# Side-chain replacements in a minibinder against a DUF2750 protein

The site on this DUF2750 domain-containing protein from Alphaproteobacteria mixes acidic side chains, nonpolar residues and exposed loop backbone. A binder has to cover the nonpolar surface while compensating the polar groups that lose contact with water.

Target sequence: MENTTKPDLSSVTRLPPAHVSTGDDELDSARIEARQYLEFYTWVSAIKGEYLGYGAEGIIYIFLFEIETSRADVNPWTWVIVGDVPPTYLPADDGKTPFEALDGYIGALEVWVEAARSGKSVAELIPVDVDANPANAEMLASRLKFLDEKILPELKR

Starting minibinder, 91 residues: RRRAEEFGKREARATNVQLAVLRELEDEMEAAGREEATEADARAFKARVEAALGPERVREIGDMEPIFWKMIRYVQDNGSLPFGARRRFAR

Computed backbone of the complex, before any changes:
């Protein structure tokens, strides 16, 4: 518990309470998607705080959540990324800023892409709900390339 | 490139099993000409996930019928499953 890695909170903006609109419809929608993604996991007991790390309308949103969890091995600070890519959960251990979170996310999905290209199993890799085949691998790779070249450089390191 | 520490293989496998069972049920619904999930679908989801993961793992995750309906609600709200590509399951 006390050895839990914390993110750099100066890199994110705290959002109003979940029932209060930010005034930005797409942000509000993405936030709901991210929250529902986390609540899919039974070890998420509550969401104690919600922060915006980065948003590119029509492309991607990066949120930071402070959760209450029933699992001692889960960092209560977690990133959630939603948008034109598979949503994912990333503990703050893997990145303290939105830049580091996105960088790590791209890397995790590149492992899935390589496995799908090679016909290797994806069963124990980051969940992506499409068939693991070369055609889908190339579609995802193209989206990762866009994120890597156009979005990632816009985030502060 | 730094890679995020992956999902624990155990958590990833459990999620991937749940997604695979949903895909099976979606295919069966489409073949039957049905567009809405039913209580029977929720029971089938539970039975198949339990068969694949075993009862101990399912007890750790939680009751599969409520999880099934959470996934259905997620698709209704967001147009896709929580892990990427849209599924024609909750329409």
């Amino acid at each position: 518990m006390e050895n839990t890695t914390k993110p750099d909170l100066s890199s994110v903006t705290r959002l109003p309470p979940a029932h209060v609109s930010t005034g930005d419809d797409e942000l509000d929608s993405a936030r709901i998607e991210a929250r529902q993604y986390l609540e899919f996991y039974t070890w998420v007991s509550a969401i104690k705080g919600e922060y915006l790390g980065y948003g590119a309308e029509g492309i991607i949103y990066i949120f930071l959540f402070e959760i209450e969890t029933s699992r001692a091995d889960v960092n209560p600070w977690t990133w959630v990324i939603v948008g034109d890519v598979p949503p994912t959960y990333l503990p703050a251990d893997d990145g303290k800023t939105p830049f580091e979170a996105l960088d790590g996310y791209i890397g995790a999905l590149e492992v899935w892409v390589e496995a799908a290209r090679s016909g290797k199993s994806v069963a124990e890799l980051i969940p992506v709900d499409v068939d693991a085949n070369p055609a889908n691998a190339e579609m995802l790779a193209s989206r990762l390339k866009f994120l890597d070249e156009k979005i990632l450089p816009e985030l502060k390191r | 490139r730094r890679r995020a520490e992956e999902f624990g293989k155990r958590e990833a496998r459990a999620t991937n099993v749940q997604l695979a069972v949903l895909r099976e049920l979606e295919d069966e619904m489409e073949a039957a000409g049905r567009e809405e999930a039913t209580e029977a679908d929720a029971r089938a989801f539970k039975a198949r996930v339990e068969a694949a993961l075993g009862p101990e793992r399912v007890r750790e995750i939680g009751d599969m019928e409520p999880i099934f309906w959470k996934m259905i609600r997620y698709v209704q709200d967001n147009g896709s499953l929580p892990f990427g590509a849209r599924r024609r399951f909750a329409r």

All structures and outcomes here are computed, with no confirmation by experiment. Each design is built from and compared with the incumbent, the best variant up to that point.

## 1. K9->R

K9->R, in the binder's first helix, leaves predicted binding essentially unchanged. Lysine rests against target E124, whereas arginine only grazes it. Both offer a positive charge near this glutamate, which may make them interchangeable. K9 stays.

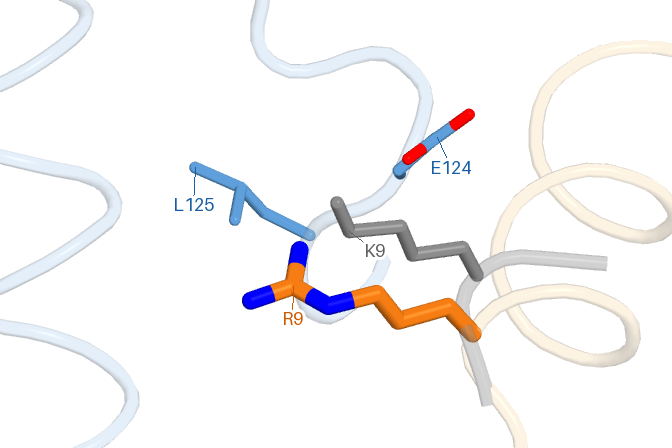
K9->R beside target E124 and L125, with the old side chain in gray, the new one in orange and target residues in blue. In every panel, a dashed line is a polar contact in that particular model; the text counts only contacts that most of the models share.

## 2. L19->F

L19->F is expected to reduce affinity. This first-helix leucine makes marginal contact with target P127 and D129, and phenylalanine finds no consistent partner. In this setting the ring appears to add bulk without covering more of the target, and it is not kept.

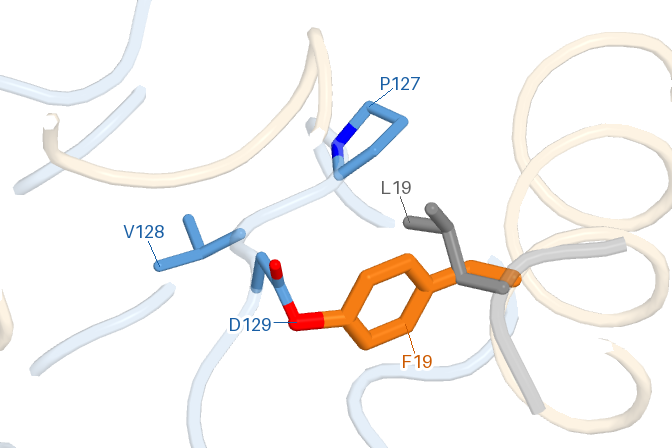
L19->F near target P127, V128 and D129.

## 3. L19->F + F89->P

The calculation disfavors L19->F + F89->P. Binder F19 only brushes target F40 and P127, and position 89, in the C-terminal loop, has no steady contact before or after. Binder F83 gains target V128, but both it and binder I67 lose target F40. Since L19->F is unfavorable alone, the loss cannot be assigned to proline. The starting sequence remains the incumbent.

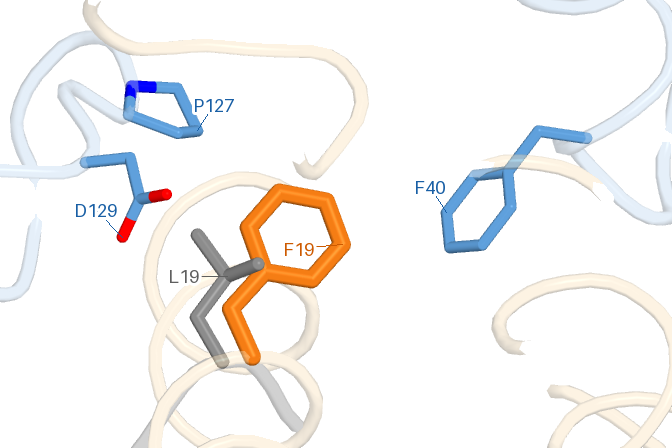
L19->F with target F40, P127 and D129.

## 4. N78->F + P82->W

Predicted binding is greatly improved by N78->F + P82->W. In the binder's fourth helix, position 78 trades a hydrogen bond to target Q36 for packing against I32 and E33. In the following loop, proline only skims target Y37 and P87, whereas tryptophan lies against V85, P86, V128, V130, L140 and R143.

Burial of nonpolar surface probably outweighs the lost contacts, although the contributions of the two rings cannot be separated. Both replacements enter the new incumbent.

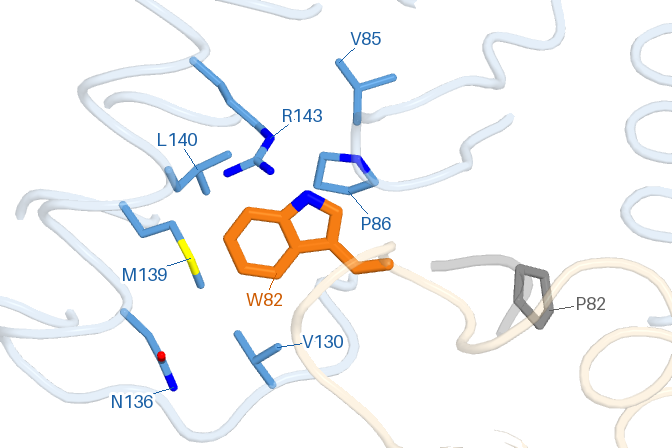
P82->W among target V85, P86, V130, L140 and R143, with the old binder laid onto the new pose.

## 5. K70->Y

K70->Y, in the fourth helix, is strongly disfavored by the calculation. Both side chains lie against target E39 and F40, so the contacts do not readily explain the size of the loss. Removing a positive charge beside the acidic E39 is one possible cause. Lysine is retained.

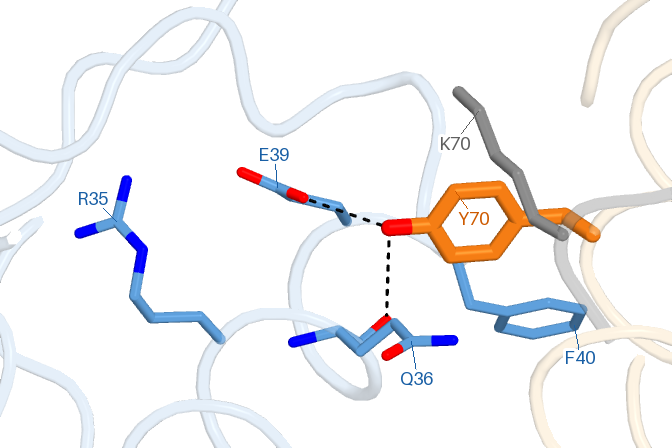
K70->Y facing target R35, Q36, E39 and F40.

## 6. N16->W + F78->R

N16->W + F78->R is expected to reduce affinity sharply. In the incumbent, first-helix N16 forms hydrogen bonds to the target backbone at V122, A123 and L125, while binder F78 covers target I32 and E33. The variant cannot be placed reliably on the target, so its contacts are unknown. Disruption at either position could be responsible, and neither replacement is kept.

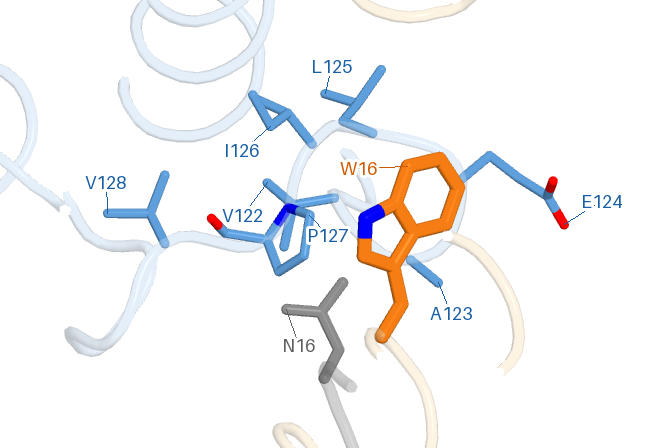
N16->W alongside the target loop from V122 to V128.

## 7. N16->L

With N16->L alone, predicted binding is greatly reduced. Leucine keeps the contact with target P127, but its side chain cannot form hydrogen bonds to the loop backbone. The binder also shifts, and its R1 loses target D103, I106 and G107. Because leucine and asparagine are similar in size, the result suggests that the amide helps hold the binder in position. N16 stays.

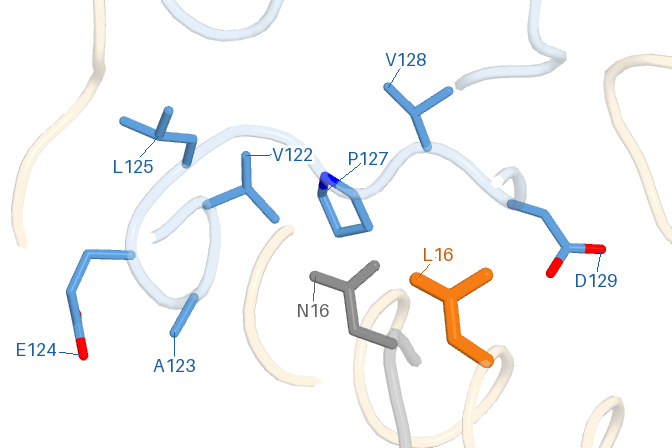
N16->L near target V122, A123, L125 and P127.

## 8. W82->Y

W82->Y makes no appreciable difference to predicted binding. Tyrosine keeps target P86, V128, V130 and L140 but gives up V85 and R143, the latter now met by binder F83. A smaller aromatic ring seems sufficient for the core of this nonpolar patch. The incumbent keeps tryptophan.

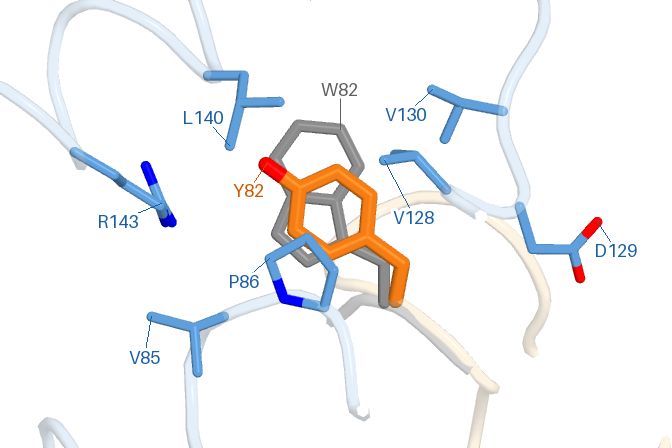
W82->Y among target V85, P86, V128, V130, L140 and R143.

## 9. L19->F

L19->F, now made in the presence of binder F78 and W82, is expected to enhance affinity. Leucine touches only target D129, whereas phenylalanine spans F40, P127 and D129. Binder Y74 also gains target P87, and binder L81 gains target Y37.

The same replacement is disfavored in design 2, and the backgrounds differ only at positions 78 and 82. Those changes plausibly seat the binder so that the ring can reach the target. F19 is carried forward in the new incumbent.

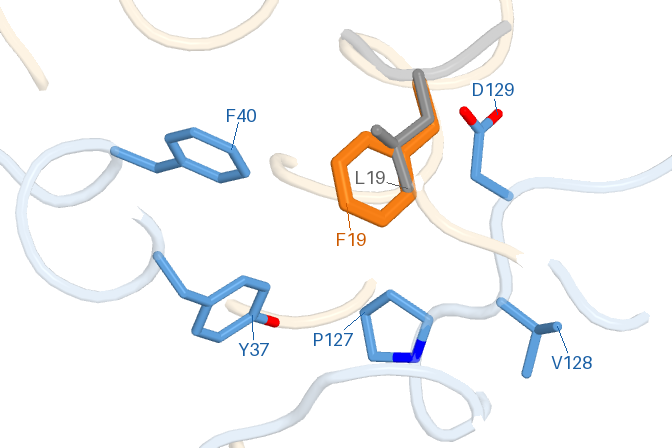
L19->F with target Y37, F40, P127, V128 and D129.

## 10. R23->K

Predicted binding is reduced by R23->K. From the first helix, arginine lies along target D129 and V130 and forms salt bridges with D129 and D131, while lysine scarcely reaches either aspartate. Charge is conserved, so the longer reach and broad guanidinium group of arginine probably matter. R23 is retained.

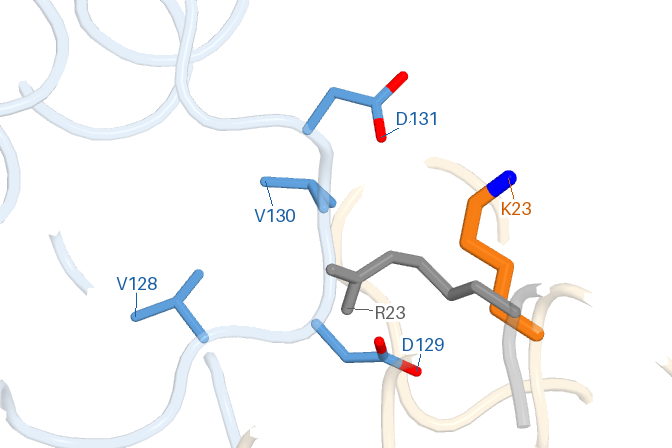
R23->K beside target V128, D129, V130 and D131.

## 11. R1->Q

The calculation is indifferent to R1->Q. The binder's N-terminal arginine forms salt bridges with target D103, E110 and D148 and touches I106 and G107, whereas glutamine holds no lasting contact. Salt bridges at an exposed, potentially mobile chain end may contribute little once competition from water is included. The incumbent is unchanged.

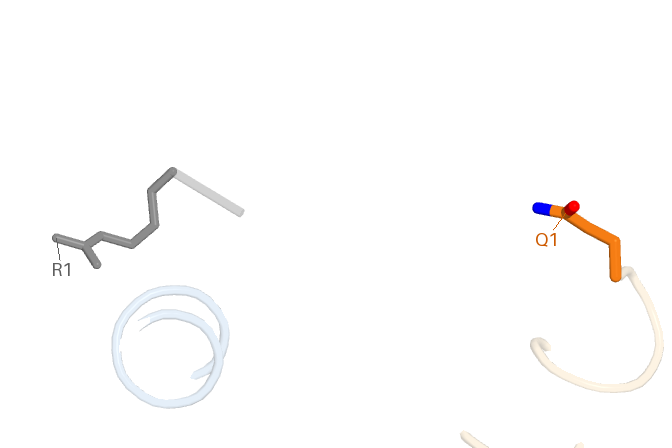
R1->Q with the old binder laid onto the new pose and no target residue close enough to be drawn.

## 12. A4->F + F7->Y

A4->F + F7->Y, both in the N-terminal loop, leaves expected affinity about the same. Position 4 keeps target D94 and G104 and adds L90, but loses its backbone hydrogen bond to G104. Position 7 keeps target P127 and exchanges Y89 for L90 and I126. Binder E5 also loses its backbone hydrogen bond to target D94. New packing may simply offset the lost bonds, and neither replacement is adopted.

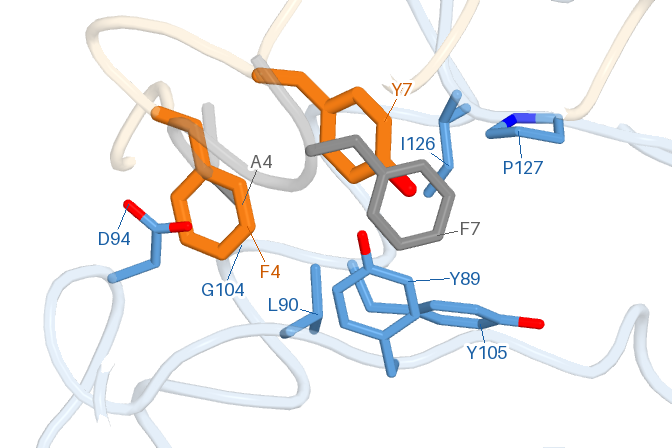
A4->F + F7->Y near target Y89, L90, D94, G104, I126 and P127.

## 13. R1->T

Predicted binding is effectively unchanged by R1->T. Like glutamine, threonine gives up the salt bridges to target D103, E110 and D148 and finds no stable partner. This strengthens the inference that the terminal arginine is dispensable, although it stays in the incumbent.

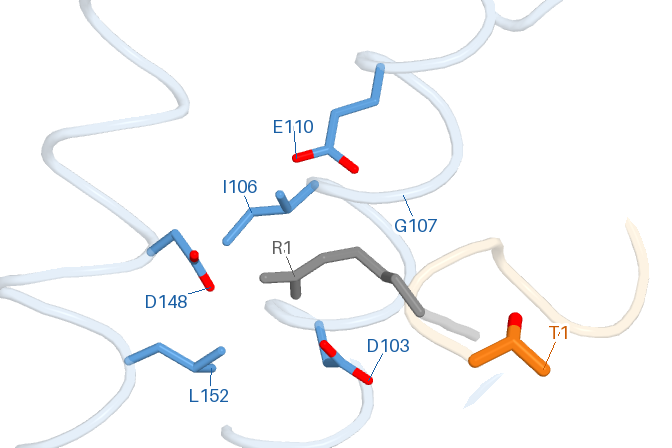
R1->T with target D103, I106, G107, E110, D148 and L152.

## 14. E5->N

E5->N is neither favored nor disfavored by the calculation. The backbone of this N-terminal loop glutamate forms a hydrogen bond to target D94, whereas asparagine makes only glancing contact. Removing a negative charge near an acidic surface may compensate, or the bond may be worth little. E5 remains.

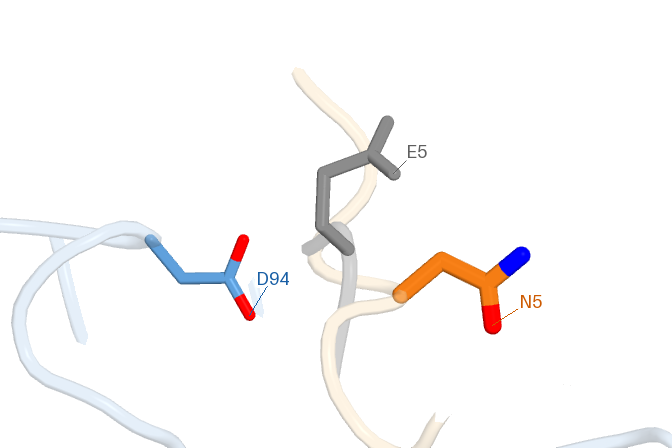
E5->N next to target D94.

## 15. E6->R

E6->R has no clear effect on expected affinity. Arginine preserves the backbone hydrogen bond to target D94 and removes the like-charge pairing with it. It also forms a hydrogen bond to the backbone of target Y89 and lies against Y89, L90, P91 and D94. These apparently useful contacts do not explain the neutral outcome, and the replacement is not adopted.

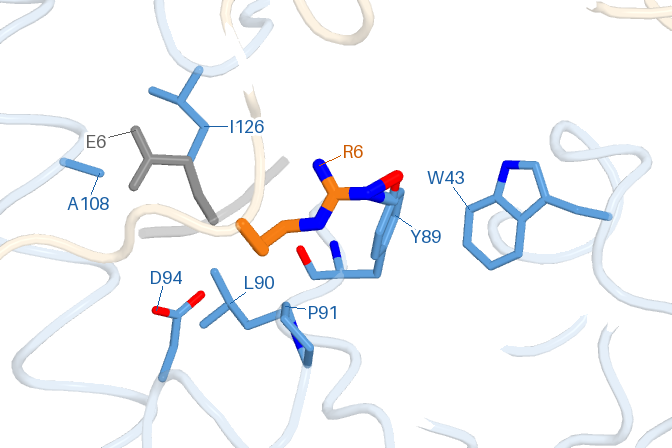
E6->R near target Y89, L90, P91 and D94.

## The final design and the target's preferences

The best variant is design 9, which carries L19->F + N78->F + P82->W. Its predicted binding is far better than that of the starting sequence, and its interface is modelled with confidence.

Final sequence: RRRAEEFGKREARATNVQFAVLRELEDEMEAAGREEATEADARAFKARVEAALGPERVREIGDMEPIFWKMIRYVQDFGSLWFGARRRFAR

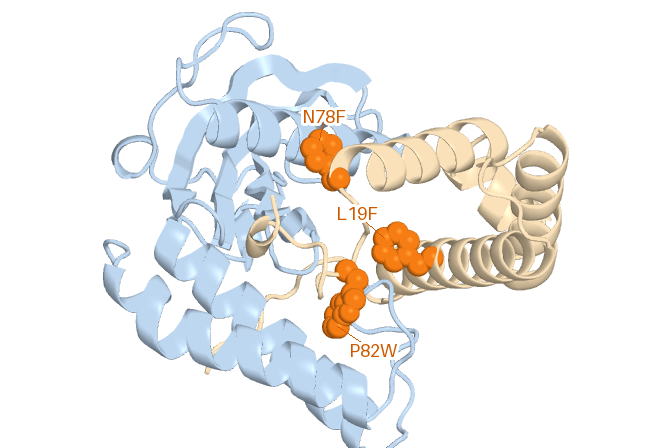
The whole final complex, with the target in pale blue, the binder in pale orange and side chains that differ from the start as orange spheres.

The predictions favor aromatic side chains at binder positions 78 and 82, introduced here as a pair. F78 covers target I32 and E33, and either tryptophan or tyrosine at 82 covers the patch around target P86, V128, V130 and L140. Phenylalanine at binder position 19, against target F40, P127 and D129, is favored with F78 and W82 present and disfavored without them.

Among polar binder residues, the predictions favor asparagine at 16 for the target's loop backbone, arginine at 23 for target D129 and D131, and lysine at 70 beside target E39. They argue against leucine at 16, lysine at 23, tyrosine at 70, and tryptophan at 16 combined with arginine at 78. The replacements tried in the N-terminal loop and at position 9 change little, so the calculation gives priority to aromatic packing and well-matched polar groups farther along the binder.